# Tuning a nanobody against a YdhG-like protein

The target is a YdhG-like domain-containing protein from Flavobacteriia. Its binding site combines a largely hydrophobic patch of beta strands with the surrounding loops.

Target sequence: MANPKARNTVEYISFSPKWESHFNAIHKVLQNTELEETIKWGAPCYTFKGKNLIGMVGFKNHCAVWFHKGALLKDDNDILINAQPGKTQMLRQIRYTENETVDTQLLENYISETIENEKG

Starting nanobody: QVQLVESGGGPVEAGGSLRLSCAASGRTSGLLAMAWFRQAPGKEREFLSVLVLETDSTSIADSVKGRFTMSRDPAKITVYLQMNGLKPEDTAVYYCAASRFAFLPLLSEEDLYDDWGQGTQVTVSS

The predicted pose of the binder on its target:
Amino acid sequence: MANPKARNTVEYISFSPKWESHFNAIHKVLQNTELEETIKWGAPCYTFKGKNLIGMVGFKNHCAVWFHKGALLKDDNDILINAQPGKTQMLRQIRYTENETVDTQLLENYISETIENEKG
Amino acid sequence: QVQLVESGGGPVEAGGSLRLSCAASGRTSGLLAMAWFRQAPGKEREFLSVLVLETDSTSIADSVKGRFTMSRDPAKITVYLQMNGLKPEDTAVYYCAASRFAFLPLLSEEDLYDDWGQGTQVTVSS
Repeated sequence: MANPKARNTVEYISFSPKWESHFNAIHKVLQNTELEETIKWGAPCYTFKGKNLIGMVGFKNHCAVWFHKGALLKDDNDILINAQPGKTQMLRQIRYTENETVDTQLLENYISETIENEKG
Repeated sequence: QVQLVESGGGPVEAGGSLRLSCAASGRTSGLLAMAWFRQAPGKEREFLSVLVLETDSTSIADSVKGRFTMSRDPAKITVYLQMNGLKPEDTAVYYCAASRFAFLPLLSEEDLYDDWGQGTQVTVSS
């Protein structure tokens, strides 16, 4: 049976059992923010005053949280990936493999920083 | 389950052109993007081009920009790769792939593609 397009983040997570624990952890951090949750491009997206800021997606071998303005993050932990150097100026992502757990405090720090950047 | 079937490959002289086709069938309602990759003998699989089905937006790899173009049939889930100015270096198996994700800046990543065709051989002779 074809998997229909998810209508919200909870439904998206239910379609991705491999990444369920990762996505639940990520979603919980994002729910505690002022960002607006929606589905764009077939995946959960989080906006600030209508601007795309953060999203999450599952791949075959990892899942990711992407940041539309990731280049503005300090990234003192050196965890951000620019998957397409020279192609995108700002886009960065944090990746998790199946065996990694989501460090929710670290993720919360990155998310808070990018939200504060939008305010200032 | 989605089936992807490539066609249009074969031998071609250097400088020539080919048009590859990829038809999607089965449970296609969740597909958001389709892409072309290739793999030359002894090399890693290389992203070539992707098309977002709803918007017809495309991205193309720098290595083939200006020579290859991607398009689709508006009536069905079929995409094409028009290859012009072919060189012996373009000799490879060409693969079609499909994704349930549509954020174009990330779609060069082969891990985003769950459904793959069997490939079609393109051989460019000098």

Numbering runs sequentially along each chain, without an antibody scheme. The starting binder works mainly through CDR3, its third variable loop. Binder F101 and F103 lie against target W41 and W66, while binder E109 forms a salt bridge with target R95.

All structures and outcomes here are computed by a model, and none is measured. Each trial is compared with the reference, the best design so far.

## Trial 1: V52G/A102G/E110T

Problem: What does trimming side chains in CDR2 and CDR3 with V52G/A102G/E110T do?

Solution: By the model, binding is about equally likely, so the reference stays. Binder positions 52 and 110 have no steady target contact before or after. G102 loses alanine's packing against target W41 but keeps the backbone hydrogen bond, and binder L32 now rests on W41.

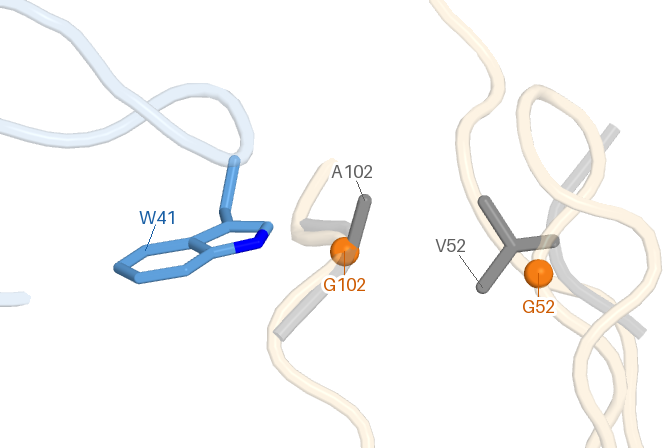
A102G and V52G with target W41, showing old side chains in gray, new ones in orange and target residues in blue. Throughout, dashed lines are the polar contacts of just the one model drawn; the text counts only contacts that most of the models share.

## Trial 2: L32I/E54P

Problem: How does L32I/E54P, in CDR1 and CDR2, fare?

Solution: The model rates it far less likely to bind, and it is dropped. Both original residues only graze the target, near its K5, and the variant has no reliable pose. The contacts do not explain the loss, though proline may distort CDR2.

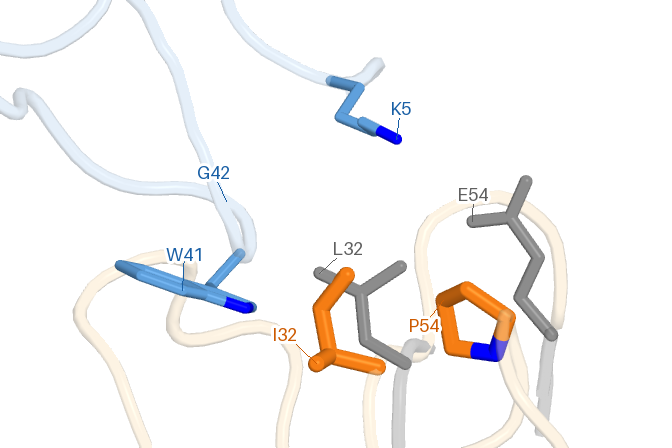
L32I/E54P overlaid on the reference pose, with target K5, W41 and G42.

## Trial 3: L32R/A102G

Problem: What follows from L32R/A102G, which adds a positive charge to CDR1?

Solution: The predicted chance of binding hardly moves, and the reference stands. Binder R32 sits near the similarly charged target K5, with no evident net cost. G102 again holds its hydrogen bond to target W41, a backbone interaction that needs no side chain.

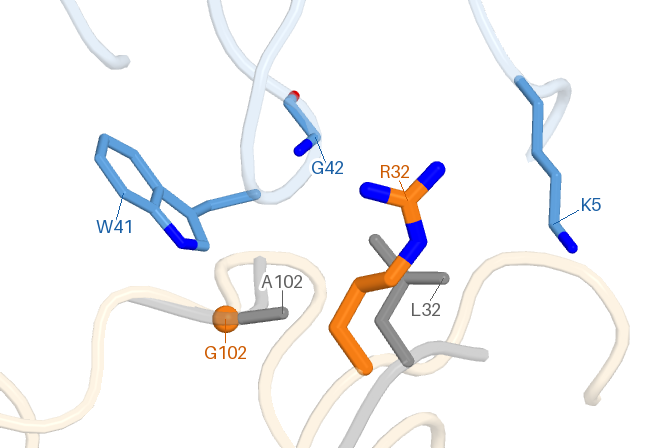
L32R/A102G with target K5, W41 and G42.

## Trial 4: L32F/F101L/E109Q

Problem: What if L32F/F101L/E109Q alters CDR1 and CDR3 together?

Solution: Binding becomes far less likely in the model, so the mutations are discarded. In the reference, F101 covers target W41, A43, V57 and W66, and E109 pairs with target R95. The variant cannot be placed with confidence. Leucine may underfill the ring's space, but any of the mutations could contribute.

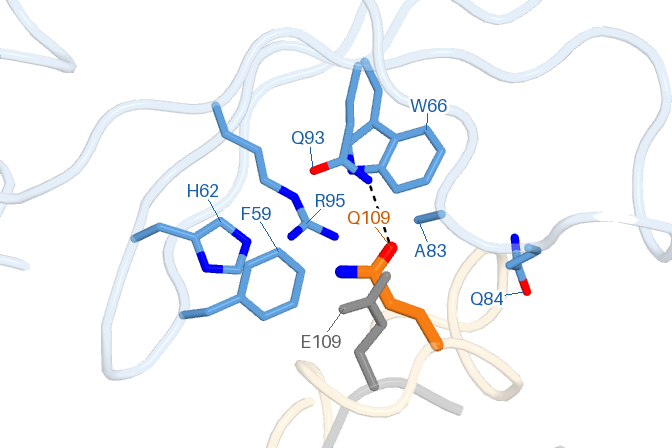
E109Q amid target residues including F59, A83 and R95.

## Trial 5: L107D/E109R

Problem: How does rearranging CDR3's charges with L107D/E109R play out?

Solution: This variant is far less likely to bind, by the model, and is set aside. Binder L107 has no steady contact to lose, whereas E109 pairs with target R95. Arginine could repel that partner, although there is no trustworthy pose to confirm it.

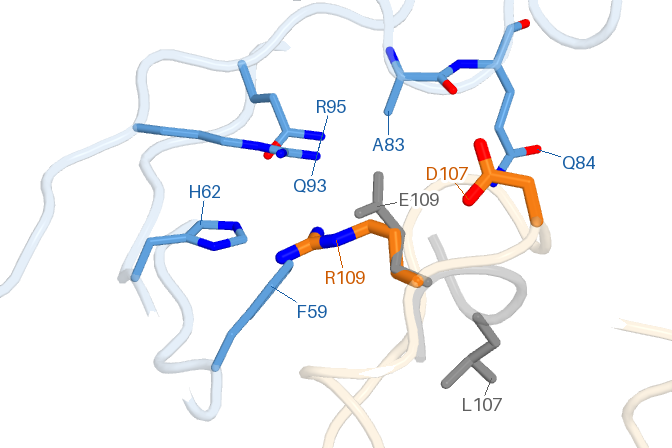
L107D/E109R overlaid on the reference pose, with target F59, Q93 and R95.

## Trial 6: P105Q/L112D

Problem: What comes of making CDR3 more polar with P105Q/L112D?

Solution: The model finds it more likely to bind, and it becomes the reference. Where proline only brushes the target, Q105 makes a backbone hydrogen bond to target Q84 and lies against T88. D112 retains leucine's contact with target F59, and binder S108 now meets Q84. The added loop contacts plausibly help, though neither mutation is tested alone.

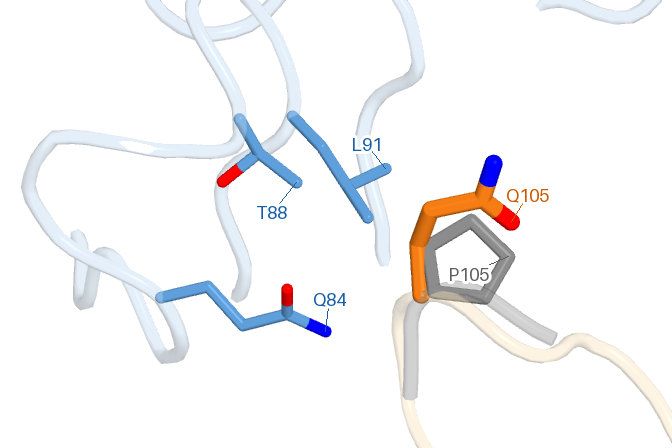
P105Q with target Q84, T88 and L91.

## Trial 7: L107V/S108L

Problem: What is the effect of the adjacent CDR3 mutations L107V/S108L?

Solution: They make predicted binding less likely and are not kept. V107 loses a marginal contact with target F59, while L108 touches target Q84 as serine does. Binder L32 gains contact with target K5, but Q105 loses its hydrogen bond to Q84, which may contribute to the decline.

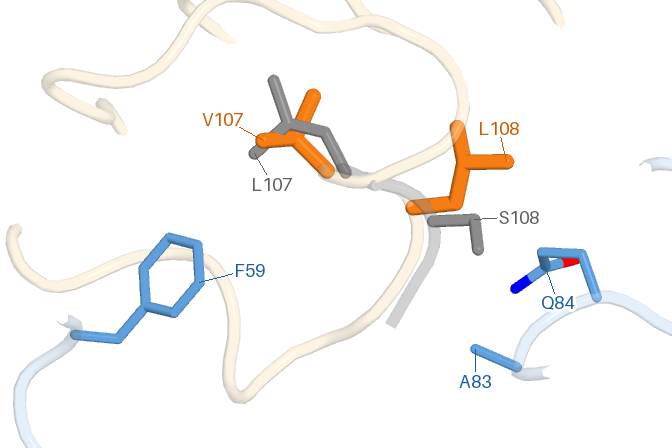
L107V/S108L with target F59, A83 and Q84.

## Trial 8: A102G/E109W

Problem: What happens when A102G/E109W shrinks one CDR3 residue and enlarges another?

Solution: By the model, binding is more likely, and both mutations join the reference. W109 gives up the salt bridge to target R95, stays against A83 and hydrogen-bonds to its backbone. Binder D112 takes over pairing with R95, while Q105 loses its bond to target Q84, so that bond appears dispensable. G102 keeps its backbone bond to target W41. Since A102G appears in earlier neutral trials, tryptophan may matter more, but it is not isolated.

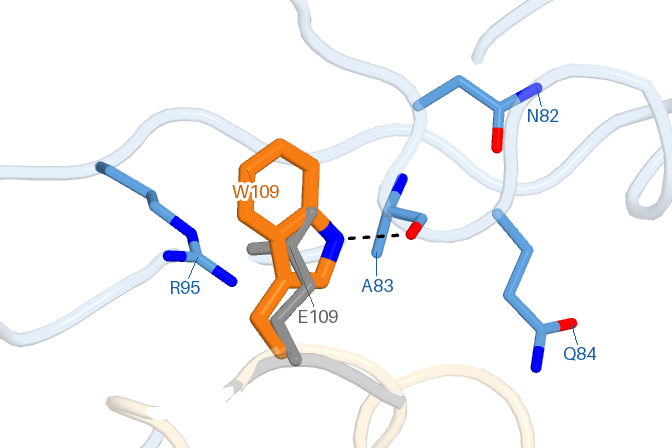
E109W with target N82, A83, Q84 and R95.

## Trial 9: G102N/S108E/D114A

Problem: How does CDR3 respond to G102N/S108E/D114A?

Solution: The design is predicted to be far less likely to bind, leaving the reference unchanged. Each replaced residue makes a hydrogen bond: G102 to target W41, S108 to target Q84 and D114 to target K60. Alanine cannot reproduce aspartate's side-chain bond, but without a dependable pose the cause stays open.

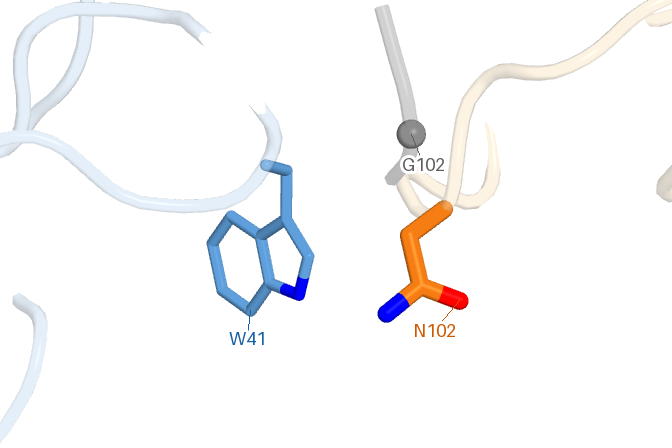
G102N with target W41.

## Trial 10: F103L/S108Y/D111L

Problem: Where does F103L/S108Y/D111L, also in CDR3, lead?

Solution: It yields a new reference, more likely to bind by the model. L103 keeps phenylalanine's contacts with target W41, W66, H68 and L91. Y108 trades serine's hydrogen bond for broader packing across target Q84, K87 and T88, while position 111 remains peripheral. Binder W109 shifts from target A83 to H62, and D112 loses its salt bridge to target R95. Tyrosine's broad ring may offset those losses, though the gain belongs to the whole set.

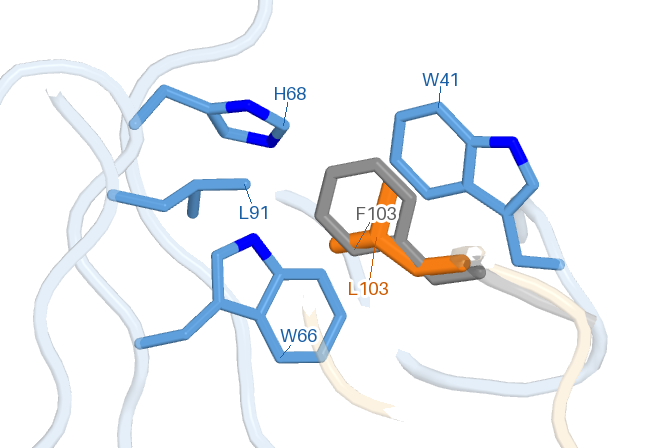
F103L with target W41, W66, H68 and L91.

## Trial 11: L103K/D112F

Problem: What if L103K/D112F adds a charge at one CDR3 position and removes one at another?

Solution: Modelled binding is far less likely, and the reference holds. L103 sits among the target's aromatic rings, where burying lysine would probably be costly. D112 hydrogen-bonds to target H62, which a phenylalanine side chain cannot do. Both explanations are inferences, as the variant's placement is uncertain.

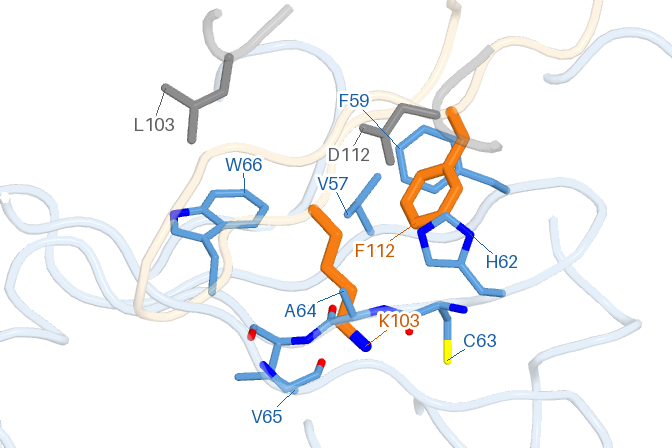
L103K/D112F overlaid on the reference pose, with target F59, H62 and W66.

## Trial 12: D112E/D114V

Problem: What does replacing CDR3 aspartates through D112E/D114V do?

Solution: The result is far less likely to bind, according to the model, and is dropped. Both aspartates lean on target F59, with D112 bonding to target H62 and D114 to the backbone of target K60. No reliable pose emerges. Glutamate may reach too far, and valine lacks a hydrogen-bonding side chain.

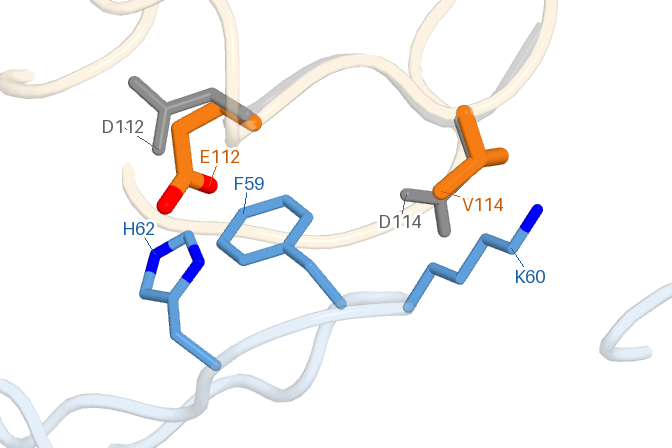
D112E/D114V overlaid on the reference pose, with target F59, K60 and H62.

## Trial 13: F101L/D114Y

Problem: How does relocating an aromatic ring within CDR3, with F101L/D114Y, turn out?

Solution: The model judges binding far less likely, so neither mutation stays. The reference's F101 spans target W41, A43, V57, F59 and W66, and D114 holds target K60. Leucine may be too small and tyrosine too bulky, but the variant has no convincing pose to check.

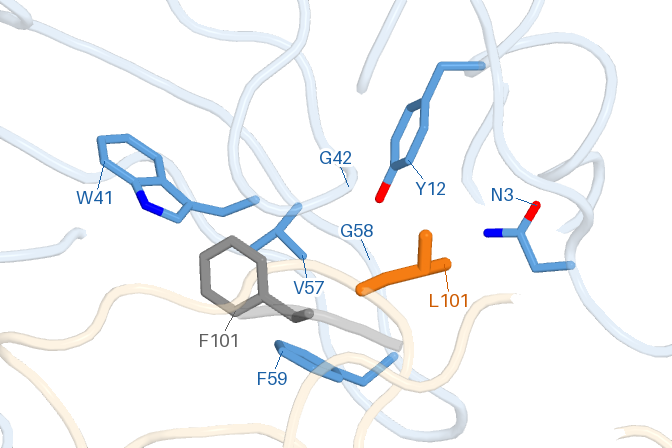
F101L overlaid on the reference pose, with target W41, V57 and F59.

## Trial 14: L32D/Y108L

Problem: What about L32D/Y108L, in CDR1 and CDR3?

Solution: By the model, it is far less likely to bind and is not adopted. In the reference, L32 touches target W41 and Y108 covers target Q84, K87 and T88. Aspartate may suit the tryptophan poorly, and leucine may cover less of the loop, though the new pose is too uncertain to tell.

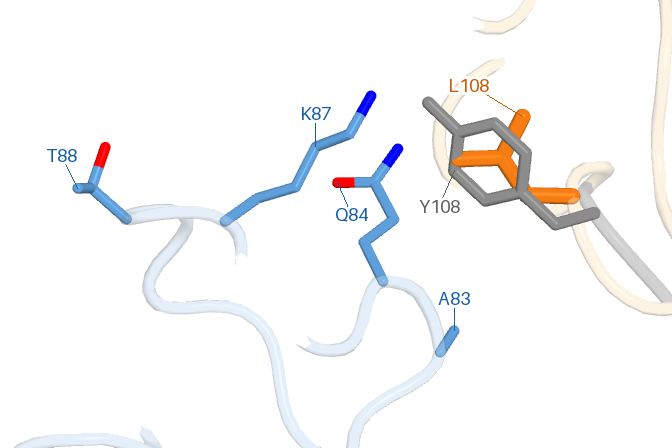
Y108L with target A83, Q84, K87 and T88.

## Trial 15: R100G/F101D

Problem: What results when R100G/F101D makes the start of CDR3 more acidic?

Solution: Predicted binding becomes far less likely, and the reference remains. Glycine removes the side chain that meets target N3, while aspartate puts a charge where F101 meets the hydrophobic patch. That mismatch is a plausible cause, although the model cannot settle on a pose.

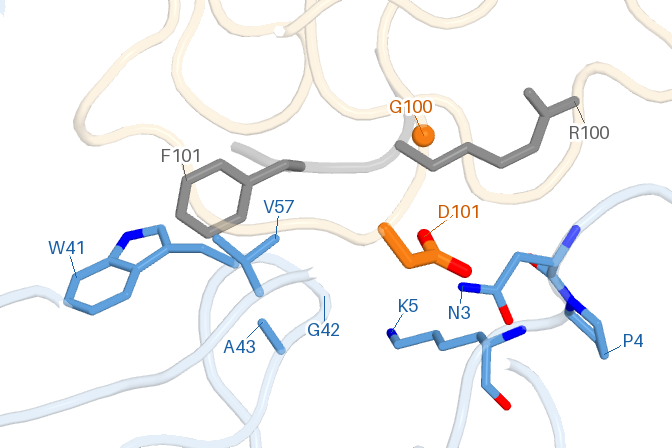
R100G/F101D overlaid on the reference pose, with target N3, W41, A43 and V57.

## The resulting design

The best design comes from trial 10 and carries A102G/F103L/P105Q/S108Y/E109W/D111L/L112D. By the model, it is far more likely to bind than the starting nanobody, and its interface is confidently predicted.

Final sequence: QVQLVESGGGPVEAGGSLRLSCAASGRTSGLLAMAWFRQAPGKEREFLSVLVLETDSTSIADSVKGRFTMSRDPAKITVYLQMNGLKPEDTAVYYCAASRFGLLQLLYWELDYDDWGQGTQVTVSS

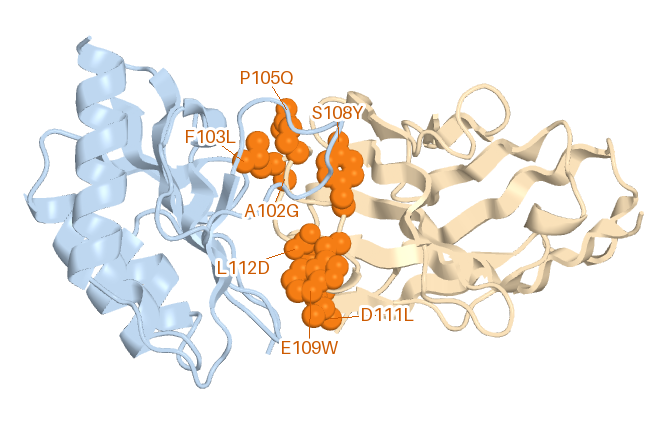
The final complex, with the target in pale blue, the binder in pale orange and side chains that differ from the start as orange spheres.

## What this target wants from a binder

The predictions favor hydrophobic side chains over target W41 and W66: phenylalanine at binder position 101, and leucine or phenylalanine at 103. Between them, glycine or alanine at 102 supports a backbone hydrogen bond to W41.

Around that core, the favored binder places Q105 against target T88, Y108 across the target's Q84 to T88 loop, and W109 against target H62 and R95. Aspartates at binder positions 112 and 114 rest on target F59 and hydrogen-bond to H62 and the K60 backbone, respectively. The framework also reaches target K87, through the backbone of I60 and a salt bridge from D62. A salt bridge to target R95 appears optional.

The predictions argue against replacing binder F101 or D114, putting positive charge at 103 or 109, or using leucine at 108. Each warning comes from combined mutations, and the most consistent concern F101 and D114: every variant that alters either is modelled as far less likely to bind.